Client: The target is glutathione peroxidase from the FCB group: MKQSIFIAAAFLLLSMVAAKKTSFYDFKMKTLEGKDFDFNSLKGKKVLLVNVASQCGYTPQYEELQKLSEQYKDKLVVIGFPSNSFFQEQKNSEEIATFCKKNYGVTFTMMEKIDVKGNGQHPLYKWLSTKDMNGWNDKSPAWNFNKYLVNEKGELIKYYGSGTKPLSKEITDQI

The starting minibinder is: QSLFDDFFGDDEDLDEEQMLEKARRLLKEYNVGYREDMSDEETYRGMSTLYRLDQARRRRLRQ

Predicted structure:
């Protein structure tokens, strides 16, 4: 009886430890230009992850995202994730890349186009929006230009809605 | 200035459905494809249309 209870408790503890294996740094993606990007390269820096689109009322936030990226380049990596999950993005990667560069001078990392919600949600966005994976947050993006802040240790620490501007105190105070 | 400057305020506590409801009110106000029974997809696309119309209006005002 007591040995069986002790063994069962040990097994449950091992299962709980195993469930913490998915790290922010384990993700790998392609950039919008088709280059491999390993999230392990983000260690030691804060990361602002933003789902973006080119045909949205919030699309002018690209300007502040670019400025934020430039002003905090030693501490922060800004990453844009083009998405048609809200039906406001262009179909192909070349059009998206041309739009961002020509209209807003974007030089921060832009990833391949992904789904950020629903059944086809990319595993990164599932991690960002699943409390059991990231530790606290269950909010998926509610619209374009939702923002997630990951600290220098790969821990999700903040979520921001579309209305929180990139250069606002709510964001800059956390960098 | 943009028609959207005041629309999206503080939305951290809003879910997608609440954001869609705000969007439908704006589409009604500007009479851009509004219908009482609009689907979510129609609402998102209507907001893209409104955005393009606002951009075109702003470009003409600068000339």
């Amino acid at each position: 009886m007591k040995q069986s209870i002790f063994i069962a408790a040990a097994f449950l503890l091992l299962s709980m430890v195993a469930a913490k294996k998915t790290s922010f740094y384990d993700f790998k993606m392609k950039t919008l230009e088709g280059k491999d990007f390993d999230f392990n390269s983000l260690k030691g820096k804060k990361v602002l992850l933003v789902n973006v689109a080119s045909q949205c009322g919030y699309t002018p936030q690209y300007e502040e995202l670019q400025k934020l990226s430039e002003q905090y380049k030693d501490k922060l990596v800004v990453i844009g994730f083009p998405s048609n999950s809200f039906f406001q993005e262009q179909k192909n990667s070349e059009e998206i890349a041309t739009f961002c560069k020509k209209n807003y001078g974007v030089t921060f990392t832009m990833m391949e186009k992904i789904d950020v919600k629903g059944n086809g949600q990319h595993p990164l966005y599932k991690w960002l929006s699943t409390k059991d994976m990231n530790g606290w947050n269950d909010k998926s993006p509610a619209w374009n230009f939702n923002k997630y802040l990951v600290n220098e240790k790969g821990e999700l620490i903040k979520y921001y809605g579309s209305g929180t501007k990139p250069l606002s105190k709510e964001i800059t105070d956390q960098i | 200035q943009s028609l959207f400057d005041d629309f999206f305020g503080d939305d951290e506590d809003l879910d997608e459905e609440q954001m869609l409801e705000k969007a439908r009110r704006l589409l009604k106000e500007y009479n851009v494809g509004y219908r009482e029974d609009m689907s979510d997809e129609e609402t998102y696309r209507g907001m893209s249309t409104l955005y393009r119309l606002d951009q075109a209006r702003r470009r003409r005002l600068r000339q």

Consultant: All structures and binding changes here are computed, and no measurement has confirmed them.

Client: What does Phe8→Met + Glu16→His + Met19→Phe + Arg45→Trp do to the binder?

Consultant: Phe8 starts against target Gly57 and Tyr58, Glu16 forms a salt bridge with target Lys117, and Met19 and Arg45 meet target Trp143 and Phe87, respectively. Predicted binding is weaker. The binder shifts, Met8 keeps only Tyr58, and His16 moves to target Ala142, while Phe19 and Trp45 retain their partners. Losing the salt bridge may contribute, but no swap is isolated.

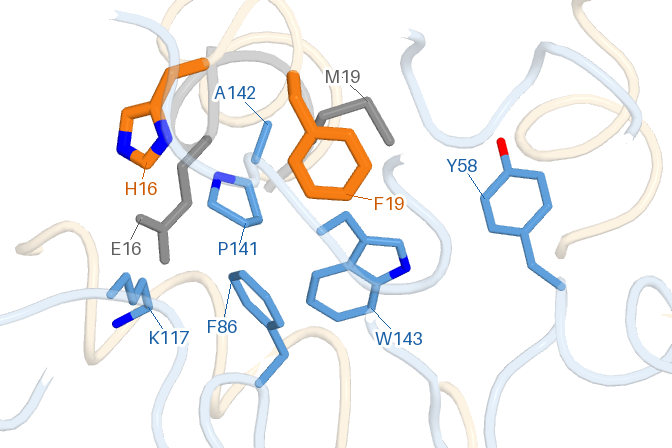
Glu16→His and Met19→Phe near target Lys117, Ala142 and Trp143, with old side chains gray, new ones orange and target residues blue. Only one of the repeated predictions is pictured each time, with dashes for its possible hydrogen bonds; the text follows the consensus of the predictions, so the two can differ.

Client: Ser48, in the third helix, hydrogen-bonds to target Gln88 and the backbone of target Gln55. What about Ser48→Leu?

Consultant: This mutant is expected to be a stronger binder and becomes the working design. Leu48 rests against Gln55, which also gains a hydrogen bond from binder Arg52. Nonpolar contact and that new bond probably outweigh the lost serine bonds.

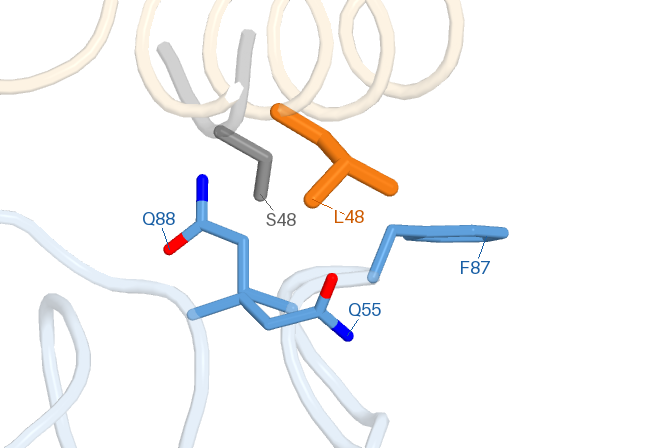
Ser48→Leu beside target Gln55, Phe87 and Gln88.

Client: And Phe8→Tyr + Glu16→Lys + Glu41→Met + Arg45→Gln?

Consultant: Phe8 lies on target Gly57 and Tyr58, Glu16 pairs with target Lys117, and Glu41 and Arg45 flank target Phe87. Predicted binding is much weaker. Tyr8 adds a hydrogen bond to the Gly57 backbone and Met41 keeps Phe87, but Gln45 loses its hold. Lys16 puts positive charge beside Lys117, making repulsion a plausible cause.

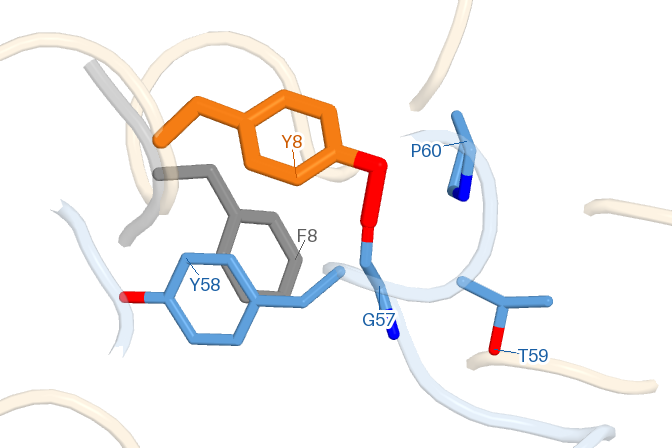
Phe8→Tyr with target Gly57, Tyr58 and Pro60.

Client: How does Ala23→Gly + Asn31→Gly + Leu48→Thr + Arg58→Gln fare?

Consultant: Ala23 touches target Trp143 and Leu48 touches target Gln55, while Asn31 and Arg58 have no lasting partners. A much weaker binder is expected. Gly23 loses Trp143, while Thr48 keeps Gln55 and hydrogen-bonds to target Gln88 and the Phe87 backbone. Reduced nonpolar contact and a helix loosened by glycine could both matter.

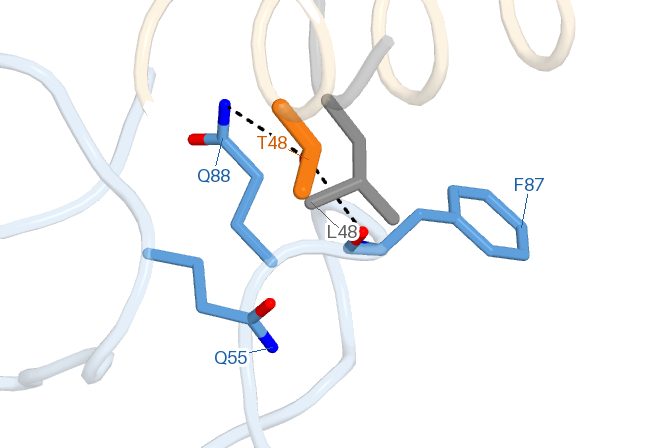
Leu48→Thr among target Gln55, Phe87 and Gln88.

Client: Asp15, in the binder's first connecting loop, only grazes target Ala142. What happens with Asp15→Tyr?

Consultant: Predicted binding is about the same, so Asp15 stays. The ring lies against target Lys139, which also hydrogen-bonds to the backbone of binder Leu14. These contacts may be too exposed to add much.

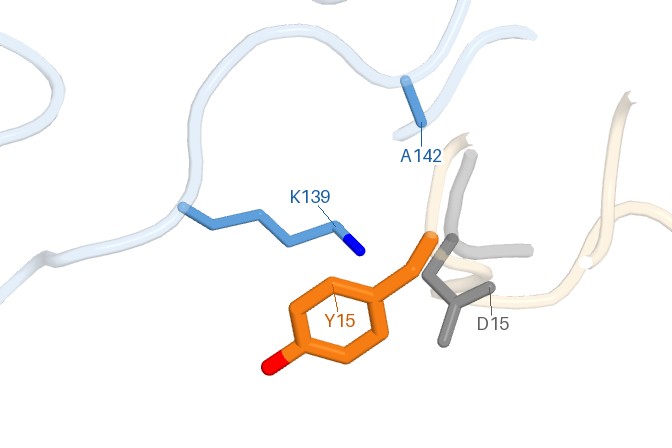
Asp15→Tyr near target Lys139 and Ala142.

Client: In that loop, Asp13 hydrogen-bonds to target Thr164 and the backbone of target Gly161. What about Asp13→Ser?

Consultant: The prediction shows essentially no change in binding, and the swap is left out. Ser13 loses both bonds and merely brushes target Lys139. Perhaps water replaces them at little cost.

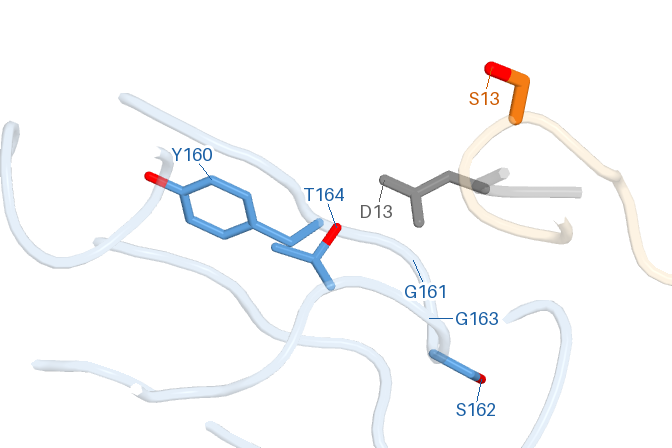
Asp13→Ser beside the target stretch from Tyr160 to Thr164.

Client: Glu16, in the second helix, touches target Ala142 as well as pairing with target Lys117. How does Glu16→Asp compare?

Consultant: Predicted binding is weaker. Asp16 keeps both contacts, and binder Tyr44 and Met47 even gain contacts with target Lys117 and Trp143, respectively. The contacts don't explain the loss, though aspartate's shorter reach or poorer fit in helices might.

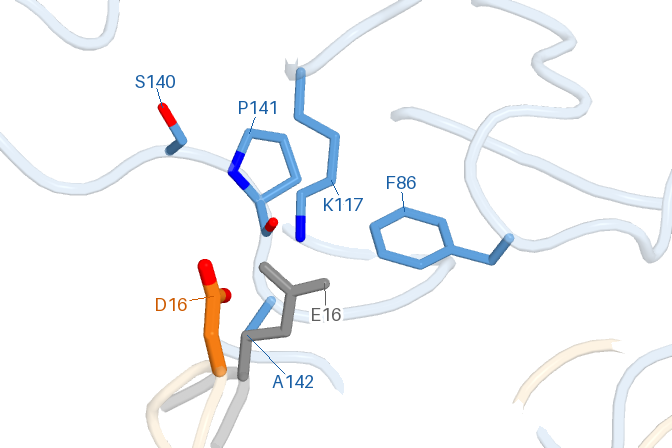
Glu16→Asp with target Phe86, Lys117 and Ala142.

Client: What comes of Asp11→Lys + Asp13→Glu + Asp15→Val + Glu16→Asn?

Consultant: Asp11 skims target Gly163 and Lys165, Asp13 bonds to target Gly161 and Thr164, Asp15 grazes target Ala142, and Glu16 pairs with target Lys117. This mutant is expected to be a far weaker binder. It has no reliably modelled position on the target, so its contacts are unknown. Removing so much negative charge near target lysines is a possible cause.

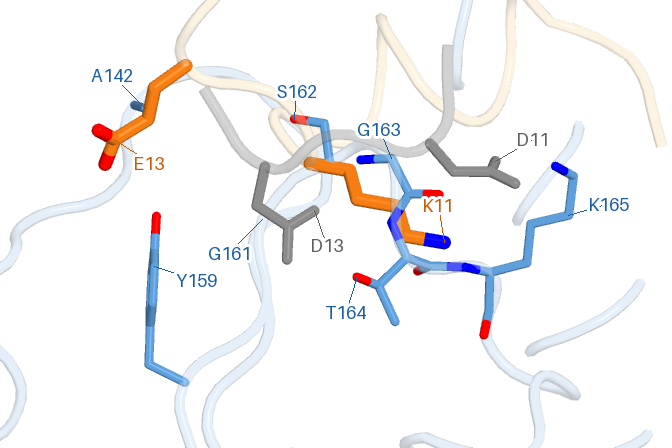
Asp13→Glu and Asp11→Lys laid onto the earlier design's pose, near target Gly161, Gly163, Thr164 and Lys165.

Client: Glu12, also in the loop, makes only faint contact with target Gly163. What does Glu12→Leu do?

Consultant: It leaves predicted binding roughly level, and Glu12 remains. Leu12 settles against Gly163, and its backbone hydrogen-bonds to that of target Gly161. That bond needs no particular side chain, and glycine presumably offers leucine little surface.

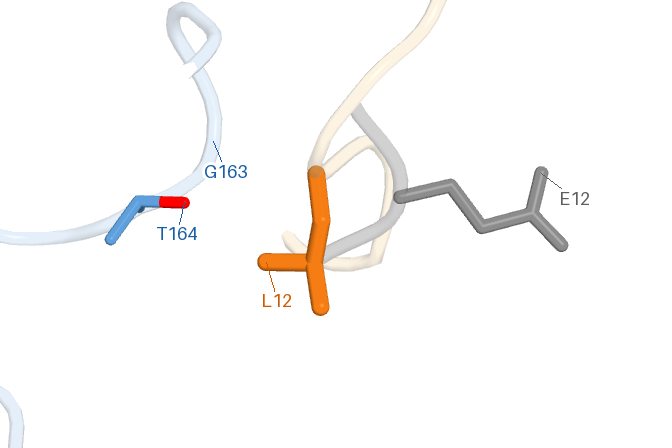
Glu12→Leu next to target Gly163 and Thr164.

Client: Back at Asp15, with its light touch on target Ala142, what about Asp15→Phe?

Consultant: Expected binding hardly moves, so the working design stands. Like tyrosine, Phe15 lies against target Lys139, which now hydrogen-bonds to the backbone of binder Asp13. With or without a hydroxyl, a ring here seems to bring no net benefit.

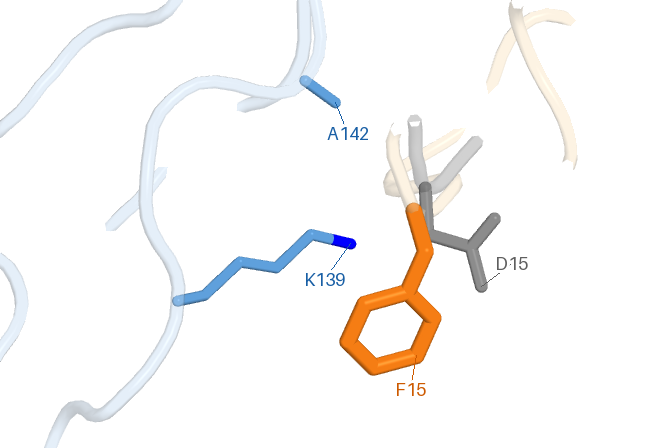
Asp15→Phe near target Lys139 and Ala142.

Client: And Asp10→His + Asp13→Asn + Tyr44→Trp + Arg45→Leu?

Consultant: Asp10 brushes target Gly163, and Asp13 bonds to target Gly161 and Thr164. Tyr44 nestles among target Phe86, Phe87 and Trp143, with Arg45 also on Phe87. A weaker binder is expected. All the replacements keep those partners, and the Trp44 backbone bonds to target Gln88, but binder Leu20 loses target Trp143. The larger ring may disturb the aromatic cluster, though any of the swaps could be responsible.

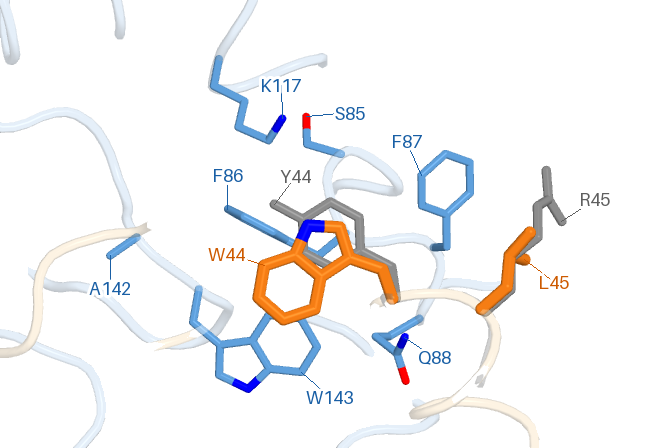
Tyr44→Trp and Arg45→Leu against target Phe86, Phe87 and Trp143.

Client: How about Glu12→Ile + Glu16→Gln + Arg45→Gln + Arg52→Glu?

Consultant: On the target, Glu12 grazes Gly163, Glu16 pairs with Lys117, Arg45 leans on Phe87, and Arg52 bonds to Gln55. Predicted binding is far weaker, and the mutant cannot be placed with confidence. Neutral glutamine cannot form the salt bridge, and changing both arginines may compound the loss.

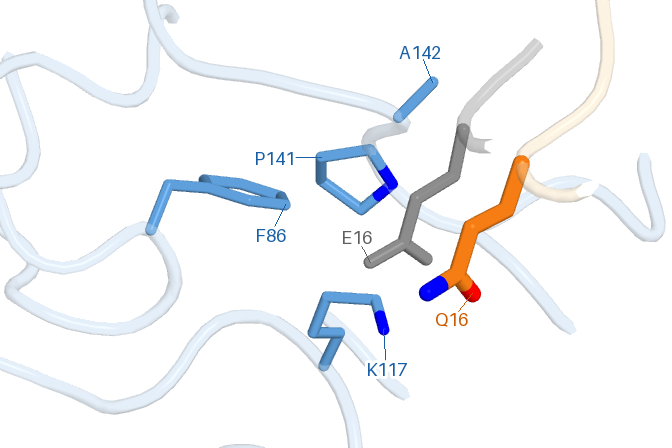
Glu16→Gln near target Phe86, Lys117 and Ala142.

Client: Glu41, in the third helix, rests against target Phe87. What about Glu41→Gln?

Consultant: Binding is predicted to be about unchanged, and Glu41 is retained. Gln41 touches the same ring, which suggests the contact depends on the side chain's carbon stem more than its charge.

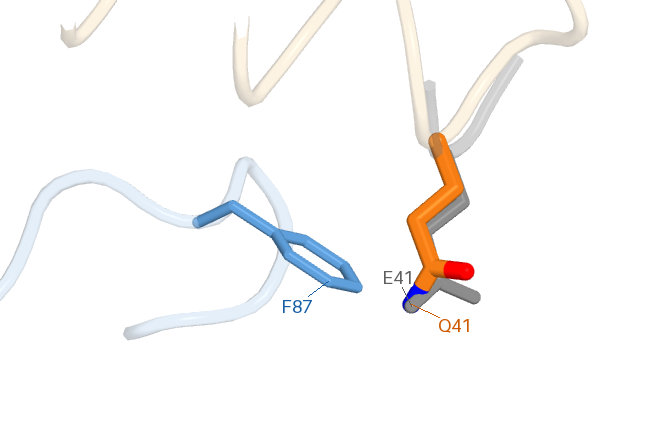
Glu41→Gln against target Phe87.

Client: What if Glu16, the partner of target Lys117 and Ala142, is swapped alone as Glu16→Trp?

Consultant: Predicted binding is much weaker, with no dependable bound arrangement. Tryptophan removes the negative charge and adds bulk. With the aspartate result, this suggests the site favors both glutamate's charge and its shape.

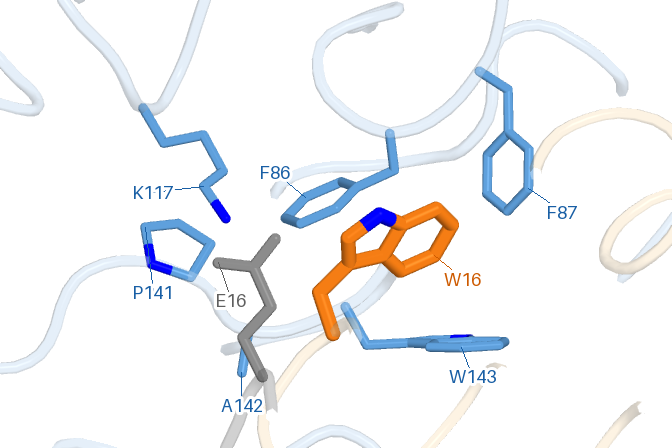
Glu16→Trp among target Phe86, Lys117, Ala142 and Trp143.

Client: Ala23, in the second helix, touches target Trp143. How does Ala23→Met do?

Consultant: It is expected to be a stronger binder and takes over as the working design. Met23 lies on Trp143 while binder Leu20 loses that contact, and binder Asp11 gains hydrogen bonds to target Ser162. Long, flexible methionine probably covers the indole ring better than alanine can.

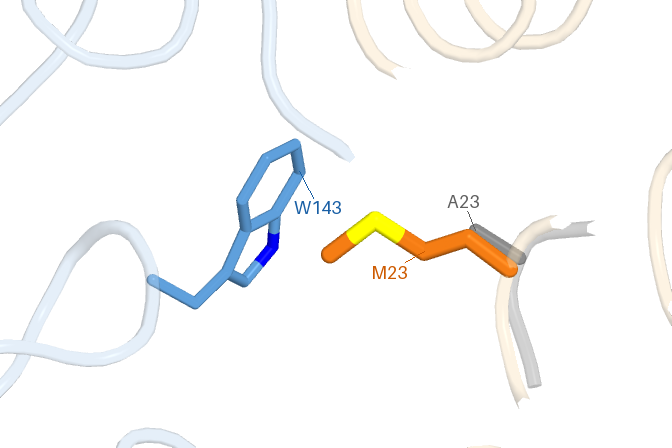
Ala23→Met against target Trp143.

Client: What about Asp11→Gly + Glu12→Asp + Asp15→Ser + Tyr44→Lys?

Consultant: Asp11 now bonds to target Ser162 and Gly163, Glu12 meets target Lys139 and Tyr159, and Asp15 skims target Lys139 and Ala142. Tyr44 sits among target Phe86, Phe87 and Trp143. Binding is predicted to be far weaker, and no trustworthy pose emerges. A charged lysine in that aromatic cluster is a likely culprit, though the loop swaps may share the blame.

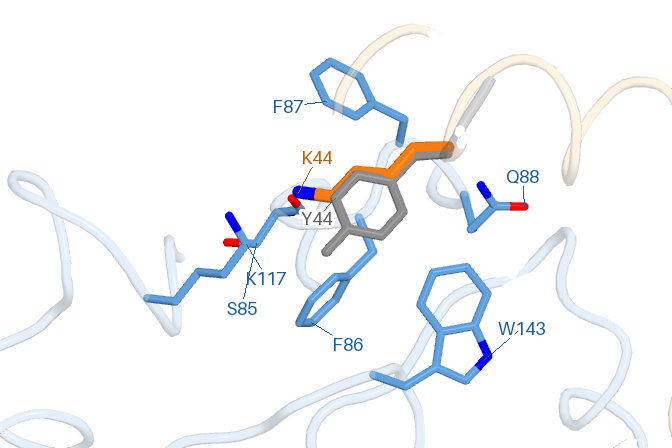
Tyr44→Lys laid onto the earlier design's pose, among target Phe86, Phe87 and Trp143.

Client: And Ser2→Asn + Phe8→Tyr + Asp10→Thr + Met19→Thr?

Consultant: Ser2 and Asp10 have no steady partners, Phe8 touches target Tyr58 and Trp143, and Met19 touches target Ala142 and Trp143. Predicted binding is stronger, and all these swaps are carried forward. Tyr8 lies along target Cys56, Gly57 and Tyr58, while the threonines make only glancing contact and Asn2 stays free. Binder Asp13 gains a salt bridge with target Lys139, although Asp11 leaves target Ser162 and nears the like-charged target Glu170. Tyr8's fit or the new bridge may help, but neither can take the credit, and Tyr8 also appeared in a mutant predicted to be much weaker.

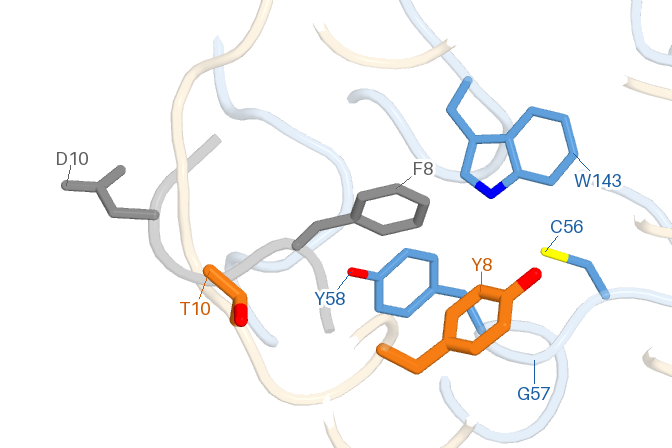
Phe8→Tyr and Asp10→Thr near target Cys56, Gly57, Tyr58 and Trp143, with the old binder laid onto the new pose.

Client: Which design is best overall?

Consultant: That last mutant, which carries Ser2→Asn + Phe8→Tyr + Asp10→Thr + Met19→Thr + Ala23→Met + Ser48→Leu. Its interface is confidently modelled, and it is expected to be a far stronger binder than the starting design.

Its sequence is: QNLFDDFYGTDEDLDEEQTLEKMRRLLKEYNVGYREDMSDEETYRGMLTLYRLDQARRRRLRQ

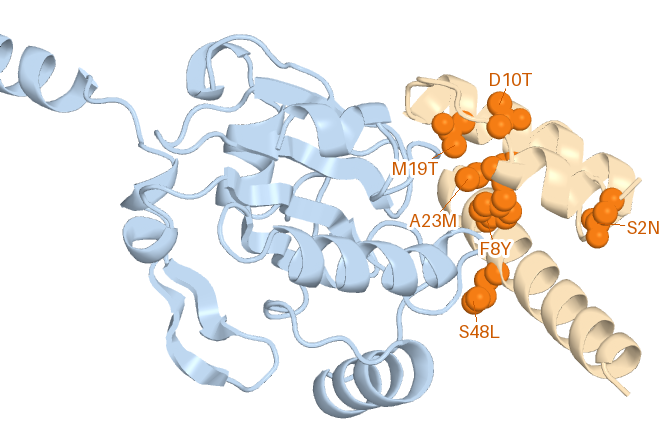
The whole final complex, with the target pale blue, the binder pale orange and side chains that differ from the start as orange spheres.

Client: So what does this target want from a binder?

Consultant: The predictions favor covering its aromatic patch of Phe86, Phe87 and Trp143. Binder Tyr44 sits at the center, Met23 and Met47 supply flexible nonpolar contact with Trp143, and the long side chains at 41 and 45 flank Phe87. Beside the patch, target Lys117 is best matched by glutamate at binder position 16.

At target Gln55, the predictions favor leucine over serine at binder position 48, with Tyr51 and a hydrogen-bonding Arg52 alongside. The binder's Phe4 and Tyr8 rings cover the neighboring stretch from target Cys56 to Tyr58. Single swaps at binder loop positions 12, 13 and 15 make little predicted difference.

The clearest thing to avoid is replacing Glu16, even with aspartate. On less direct evidence from combined swaps, the predictions also disfavor lysine or tryptophan at 44, glycine at 23, replacing Arg45, and stripping several acidic residues from the loop at once.